The binder covered a mostly helical surface of a GGDEF domain-containing protein from Clostridioides difficile, where exposed aliphatic side chains lie among asparagines and charged residues.

Target sequence: MILFKRISNPTYTDFANTDYLTGLKNRNAFEIDMNNLNNSNLKNLISIISIDLDGLKKINDKFGHQTGDLYIKQASKIIQYVINKKYIVYRIGGDEYIIILKNLSHKEINNIINNINLKIVEENSTNELKLSMSIGYAIFDEKVDVSLFDTYRRADSQMYDNKRKINKQYQ

Starting binder sequence: MKKLSSSTVKSLVKKILPVIKKMLKNGPDNTDIMIIIRQLLSGLDPETTKKLVKELRKIIDEEAED

Modelled complex:
Amino acid sequence: MILFKRISNPTYTDFANTDYLTGLKNRNAFEIDMNNLNNSNLKNLISIISIDLDGLKKINDKFGHQTGDLYIKQASKIIQYVINKKYIVYRIGGDEYIIILKNLSHKEINNIINNINLKIVEENSTNELKLSMSIGYAIFDEKVDVSLFDTYRRADSQMYDNKRKINKQYQ
Amino acid sequence: MKKLSSSTVKSLVKKILPVIKKMLKNGPDNTDIMIIIRQLLSGLDPETTKKLVKELRKIIDEEAED
């Protein structure tokens, strides 16, 4: 698929479409890919996972931005390990990642999310810097979504709901 | 950190199994349960954690094949 070809050829348009710190596709690439999918016959097959890193500001403030960069890189490695090049992963903000999924059921998407969470537990058992992510997802639903950007907003909303639950646990 | 014997790990997995299967069956929703499981598993020693993660991953992968 053309999207996977762009990932496998990193010298192609790298600065415009690639996040230097992680090697993932960036916000510009995400917006282009979302517009292309939204205007295609694939629109109703699309699901989106939204991920936010918990505590990045606190890590930057306490340990400096080099440590924050290591935190971002570790998160990227966990996500890419679980996704294993099957889907496209984006980093669109300092602490935000997106995964665009195609033709998956709720059960299959929950399996991906569950495996990300288990990988975090595994990595945290040996790493001094403990990783935490807030995760949400949505499947395109023509009853409530006008465009795939609405689907993204619903995934983002679920992610924030989960973030609030995590923050209450770490008071 | 808390260390658990292999028999205790197996017993814990058996108690968690219905929760995991319910999450997988019920669909989209319940990242709350995985957050709780992450908290439950935190604070265990690395060896116990790896054993538990290995068993839980098998269950999750098997249920997703359906």

All structures and binding changes were computed for each variant, and none was measured. Residues numbered above 100 belong to the target, and the rest to the 66-residue binder. Initially, binder helix 2 lay against N117, V121, K165 and I166, while helix 3 ran from S125 past L118 to K107. Each mutant was made from, and compared with, the best design so far, called the reference.

The first mutant, K50T, replaced a helix 3 lysine that only grazed S125 and T126. With it installed, the binder was predicted to be about equivalent, and the reference was unchanged. Threonine brushed E122, and R38 stopped packing against N117. Position 50 appeared peripheral with either side chain.

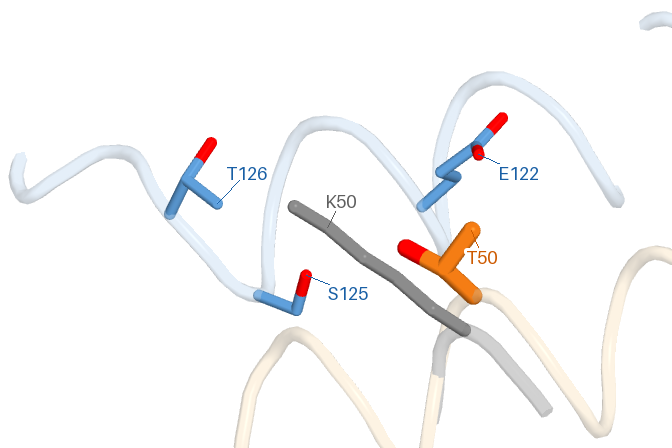
K50T near target E122, S125 and T126, with the old side chain gray, the new one orange and target residues blue. In every panel, a dashed line is a polar contact in that particular model; the description keeps to bonds found in a majority of the models.

R38K and L56D were introduced together. R38, in helix 2, packed against N117 and V121 and hydrogen-bonded to N117 and the M133 backbone; L56, in helix 3, rested on L118. The predicted effect was unfavorable for binding, and the pair was dropped. The mutant could not be placed confidently on the target. Lysine has fewer hydrogen-bond donors than arginine, and aspartate puts a charge against a hydrocarbon side chain, so either could have been responsible.

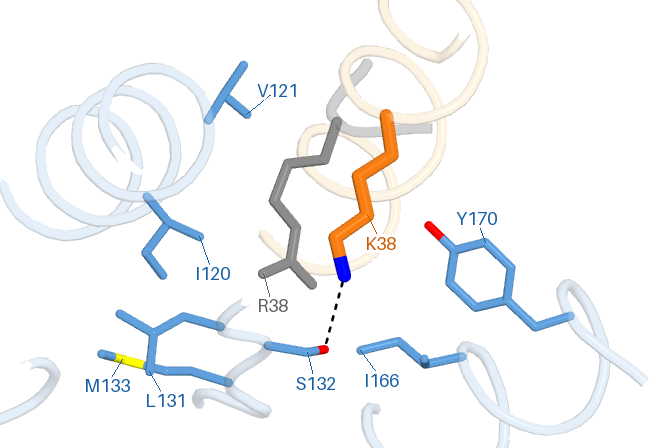
R38K with target residues including V121, S132, M133 and Y170.

The next mutant combined N30P and L41A in helix 2, where N30 had no persistent contact and L41 packed against V121. With both in place, predicted binding rose sharply, and this became the reference. P30 packed against N110 and I113, while A41 scarcely reached V121. T31 and M34 gained contact with I166 and D29 formed a salt bridge with K165, whereas M34 left N114 and R38 left N117. Proline suits the start of a helix and offers a nonpolar ring, and the smaller alanine may have let the helix settle differently. Their contributions were not separated.

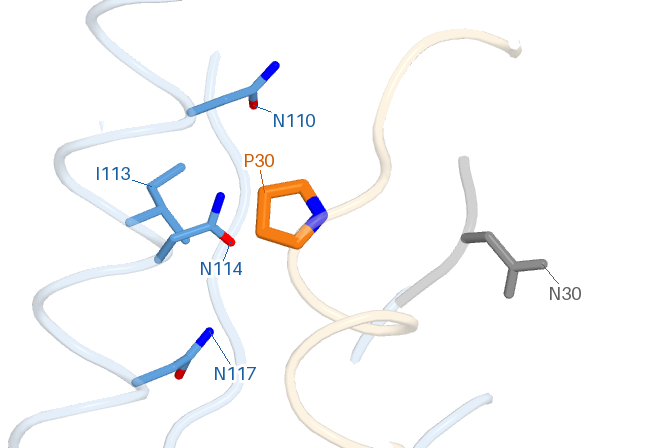
N30P near target N110, I113, N114 and N117, with the old binder superimposed on the new pose.

M34Y replaced a helix 2 methionine lying against N117 and I166. Its predicted effect was stronger binding, and it was carried forward. Tyrosine packed against N117 and V121, T31 gained contact with K165, and R38 lost a hydrogen bond to S132. The broad, rigid ring probably covered this partly polar patch better than a flexible methionine.

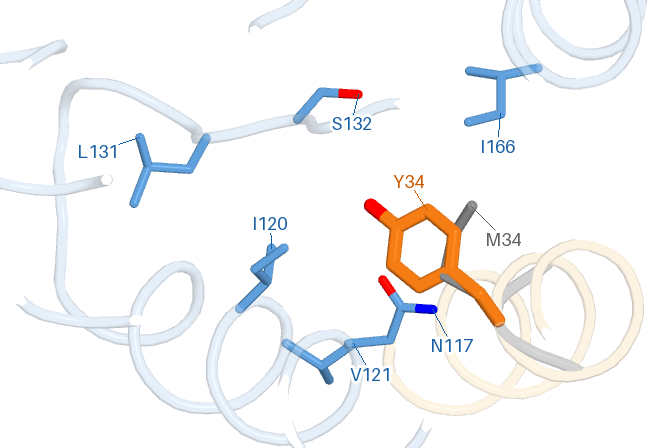
M34Y among target N117, I120, V121 and I166.

I35G and T49A altered one residue in each contacting helix: I35 packed against K165 and Q169, and T49 against V121 and S125. The resulting binder was predicted to be far inferior and was discarded. No reliable complex emerged. Both replacements removed packing surface, and glycine also tends to destabilize helices, but neither could be blamed individually.

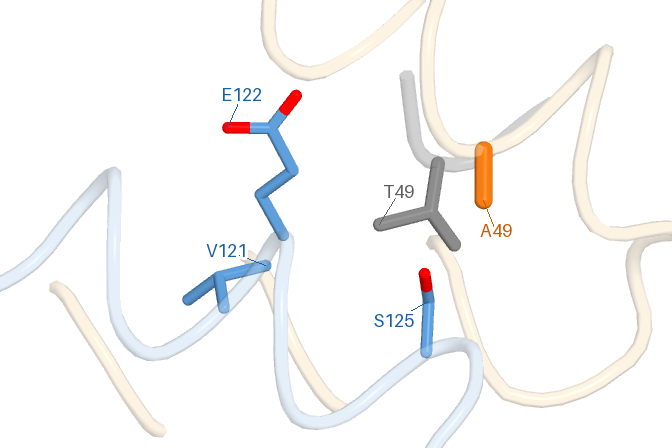
T49A beside target V121, E122 and S125.

R57V replaced a helix 3 arginine that packed against L118 and formed a salt bridge with E122. The computed effect on binding was neutral, so R57 stayed. Valine kept the L118 contact without the charge pair, suggesting that this salt bridge contributed little.

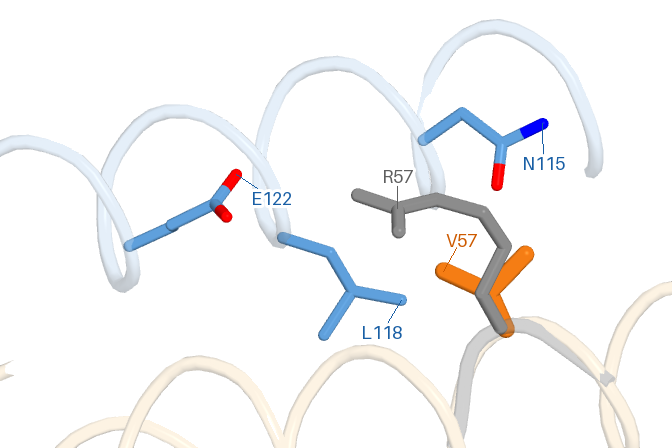
R57V near target N115, L118 and E122.

E63F and D66Q changed the end of helix 3 and the tail beyond it, where both original residues made backbone hydrogen bonds with K107. With the pair in place, predicted binding rose, and the mutant became the reference. Both hydrogen bonds persisted, and F63 also packed against K107. An aromatic ring can lie along a lysine's hydrocarbon chain, which may explain the gain, although this mutant did not isolate F63.

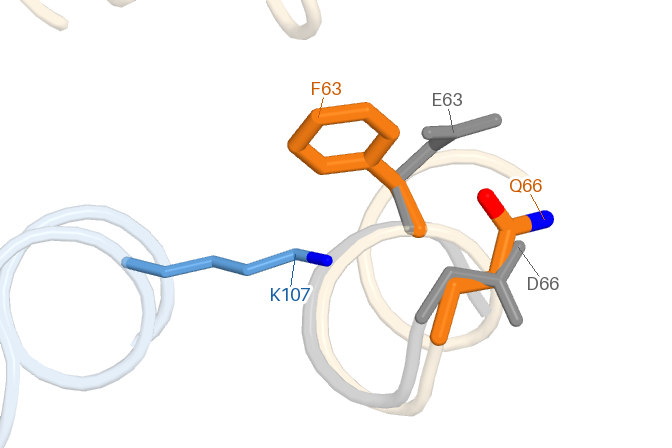
E63F and D66Q beside target K107.

D29S was paired with E47K. D29, in the loop before helix 2, hydrogen-bonded to N162, while E47 in helix 3 had no lasting target contact. The predicted effect was weaker binding, and neither was kept. S29 only skimmed N162 and K165, K47 remained out of contact, and Y34 gained packing against I166. Loss of the carboxylate near N162 and K165 was the more direct explanation, though the charge reversal at 47 could have contributed.

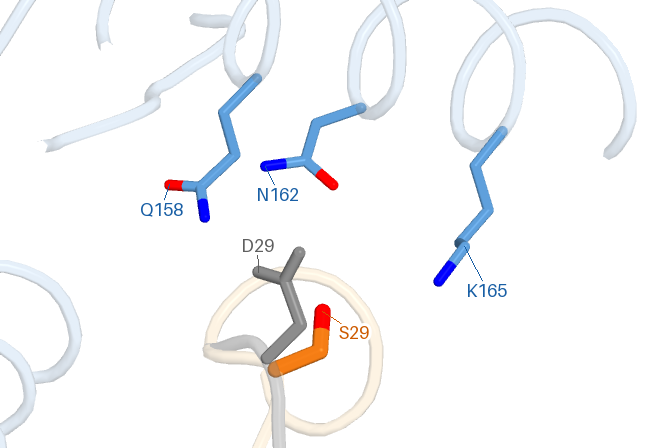
D29S near target Q158, N162 and K165.

F63K replaced the ring that lay against K107. With lysine installed, the binder was predicted to be inferior, and F63 was retained. The backbone hydrogen bond survived but the packing did not; elsewhere, D29 switched from N162 to K165 and Y34 reached I166. This single replacement supported a role for the phenylalanine, although repulsion between the lysines may have added to the loss.

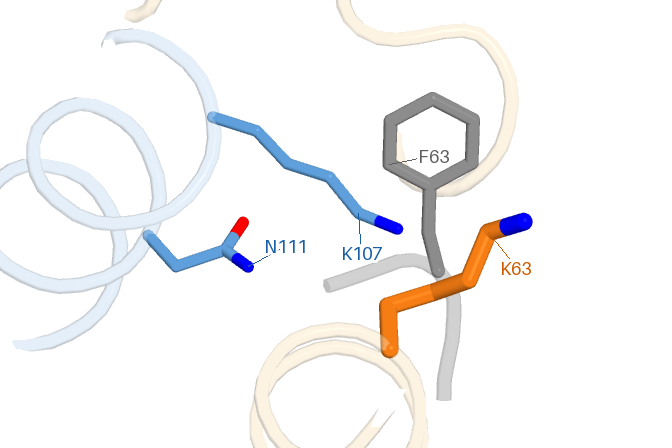
F63K near target K107 and N111.

P46R and F63H changed opposite ends of helix 3, where P46 packed against S125 and T126 and F63 against K107. The modelled effect was unfavorable for binding, and the reference stood. R46 kept only T126, while H63 packed against K107 but lost the backbone hydrogen bond. A more polar ring at 63, or the loss of a compact proline at the helix start, could account for the decline.

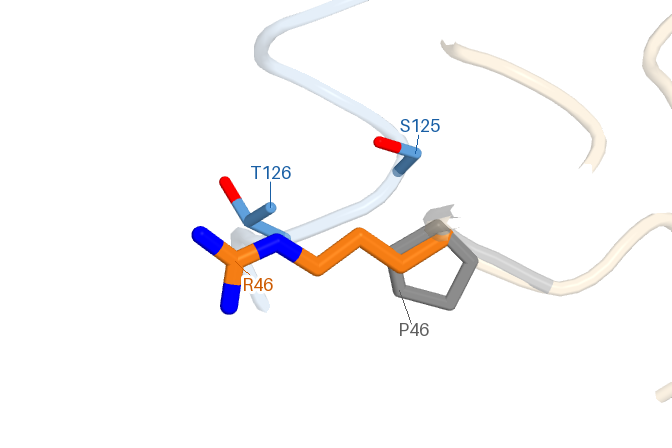
P46R beside target S125 and T126.

I60P and D61S replaced neighbors in helix 3: I60 packed against N114 and L118, and D61 hydrogen-bonded to N115. With these in place, predicted binding fell, and both were rejected. P60 made no sustained contact, and S61 barely reached K107 and N111. Farther along, F63 lost its packing against K107 and A64 against N111, consistent with a proline within the helix disturbing the segment after it.

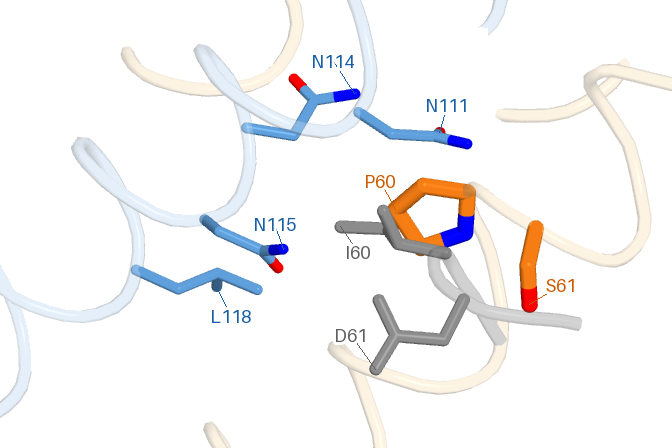
I60P and D61S facing target N111, N114, N115 and L118.

I59V shortened a helix 3 residue with no consistent target contact. Binding was expected to be neither stronger nor weaker, and the reference was kept. Valine likewise stayed clear of the target, so the missing methyl group presumably mattered little.

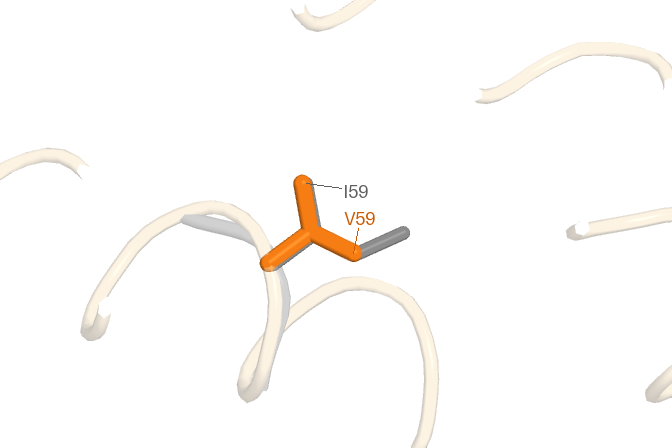
I59V, with no target residue close enough to be drawn.

Y34I and I60S altered the tyrosine against N117 and V121 and the isoleucine against N114 and L118. This mutant was predicted to be an inferior binder and was set aside. I34 retained only N117, and S60 exchanged its packing for hydrogen bonds to N111 and N114. R38 regained its bond to S132, and V53 reached V121. These gains apparently did not offset the reduced nonpolar coverage at 34, 60 or both.

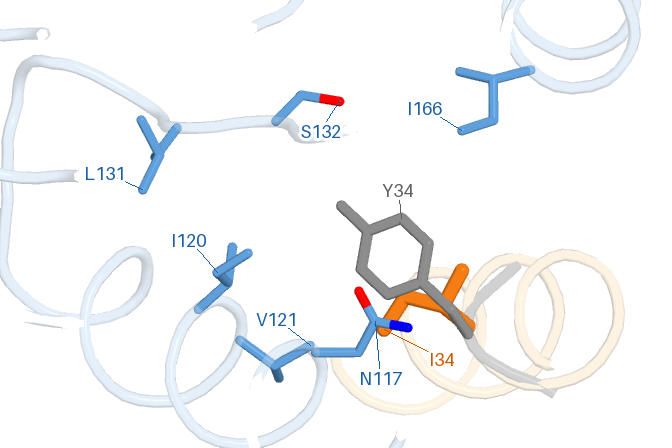
Y34I among target N117, I120, V121 and I166.

L56V and R57Y changed adjacent residues that both packed against L118, with R57 also paired to E122. The predicted effect was unfavorable for binding, so neither was adopted. Both new residues still touched L118, and Y57 packed against N115 and hydrogen-bonded to its backbone. However, V53 and I60 lost L118, and D61 lost its bond to N115. Since R57V had given up the salt bridge without a clear cost, rearranged packing along helix 3 was the likelier cause.

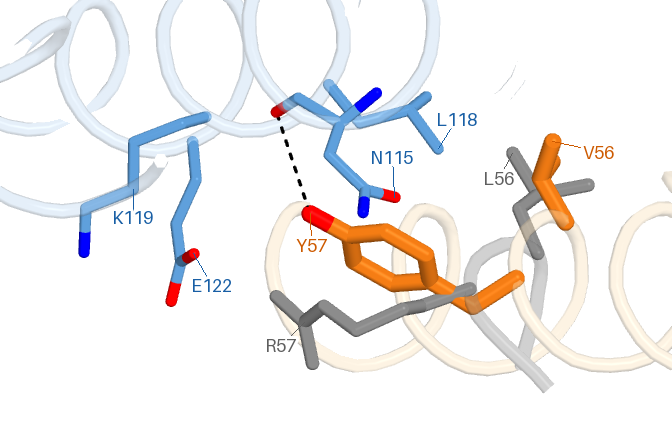
L56V and R57Y near target N115, L118, K119 and E122.

Q39K replaced a helix 2 glutamine that by then only brushed Q169. With lysine in place, predicted binding stayed roughly level, and Q39 remained. K39 formed a hydrogen bond to Q169, but such a bond at the interface edge probably gained little over bonding to water.

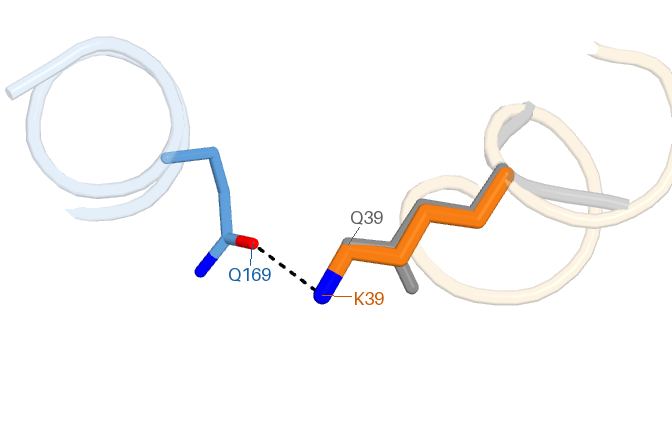
Q39K beside target Q169.

P30L and P46Q removed the prolines at the starts of helices 2 and 3. P30 packed against N110, I113 and N114, and P46 against S125 and T126. The computed effect was weaker binding, and the prolines were kept. L30 lost N114, and Q46 lost S125, as R46 had. The compact rings may fit these sites and fix the backbone better than longer side chains, though neither replacement was tested alone.

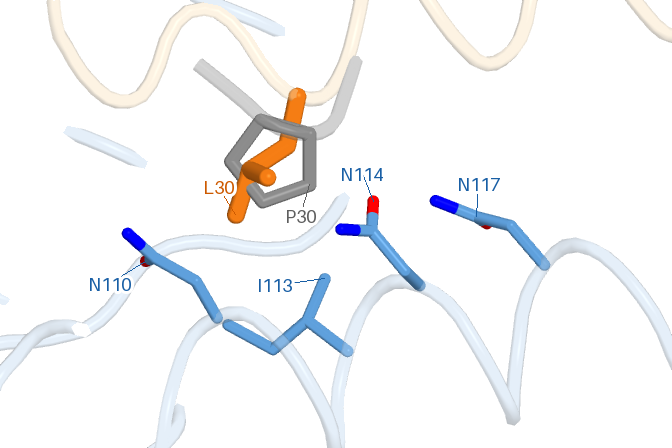
P30L near target N110, I113, N114 and N117.

L24I and A64L replaced a helix 1 leucine that grazed N114 and a helix 3 alanine that packed against N111. The binder carrying both was predicted to be inferior and was not retained. I24 had no regular contact. L64 packed against K107 as well as N111, but D61 lost its hydrogen bond to N115 and Q66 its backbone bond to K107. The larger residue may have displaced the end of helix 3, although an effect of L24I could not be excluded.

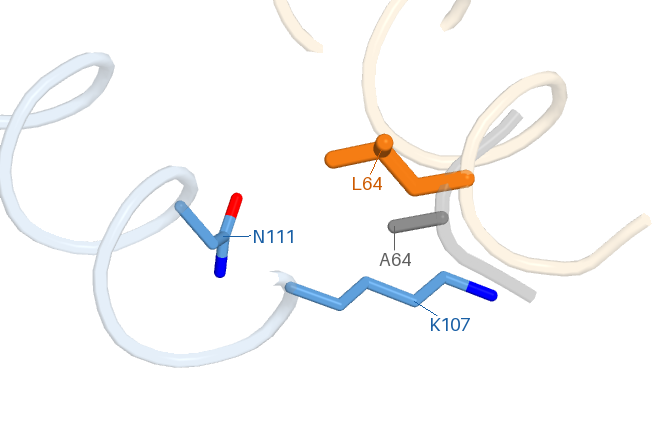
A64L beside target K107 and N111, with the old binder superimposed on the new pose.

D32Y and I60V replaced the helix 2 aspartate paired with K165 and the isoleucine against N114 and L118. The computed effect was about neutral for binding, leaving the reference unchanged. Y32 packed against K165 in place of I35, and D29 left N162 to take over the salt bridge. V60 kept only N114, while D61 gained a hydrogen bond to N111. The new contacts may have compensated for those lost.

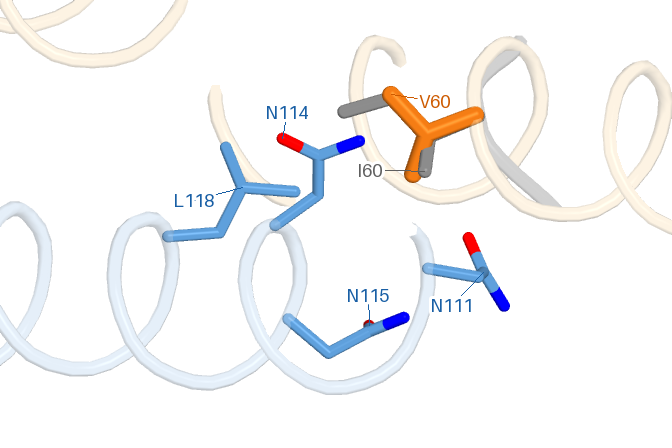
I60V facing target N111, N114, N115 and L118.

The best design carried N30P, M34Y, L41A, E63F and D66Q. It had a confidently modelled interface and was predicted to bind far better than the starting binder.

Final binder sequence: MKKLSSSTVKSLVKKILPVIKKMLKNGPDPTDIYIIIRQLASGLDPETTKKLVKELRKIIDEFAEQ

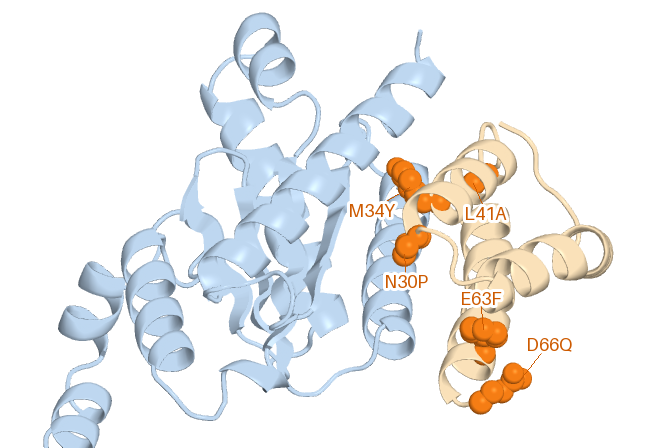
The final complex, with the target pale blue, the binder pale orange and side chains that differ from the start shown as orange spheres.

Overall, the predictions favored nonpolar packing along both contacting helices, edged by polar contacts. The clearest preferences were for aromatic residues: tyrosine at binder position 34 against target N117 and V121, and phenylalanine at 63 against K107. Evidence from paired replacements also favored prolines at 30 and 46, alanines at 41 and 64, and an aspartate at 29 near N162 and K165. It further supported keeping I35 against K165 and Q169, R38 near Y170, T49 against V121 and S125, and aliphatic residues at 56 and 60 by L118 and N114.

Positions 39, 50, 57 and 59 tolerated the single replacements tried, and an added hydrogen bond did not by itself improve predicted binding. The predictions argued against lysine at 63 and, less directly, against glycine at 35, a charge at 56, proline or serine at 60, and bulk at 64.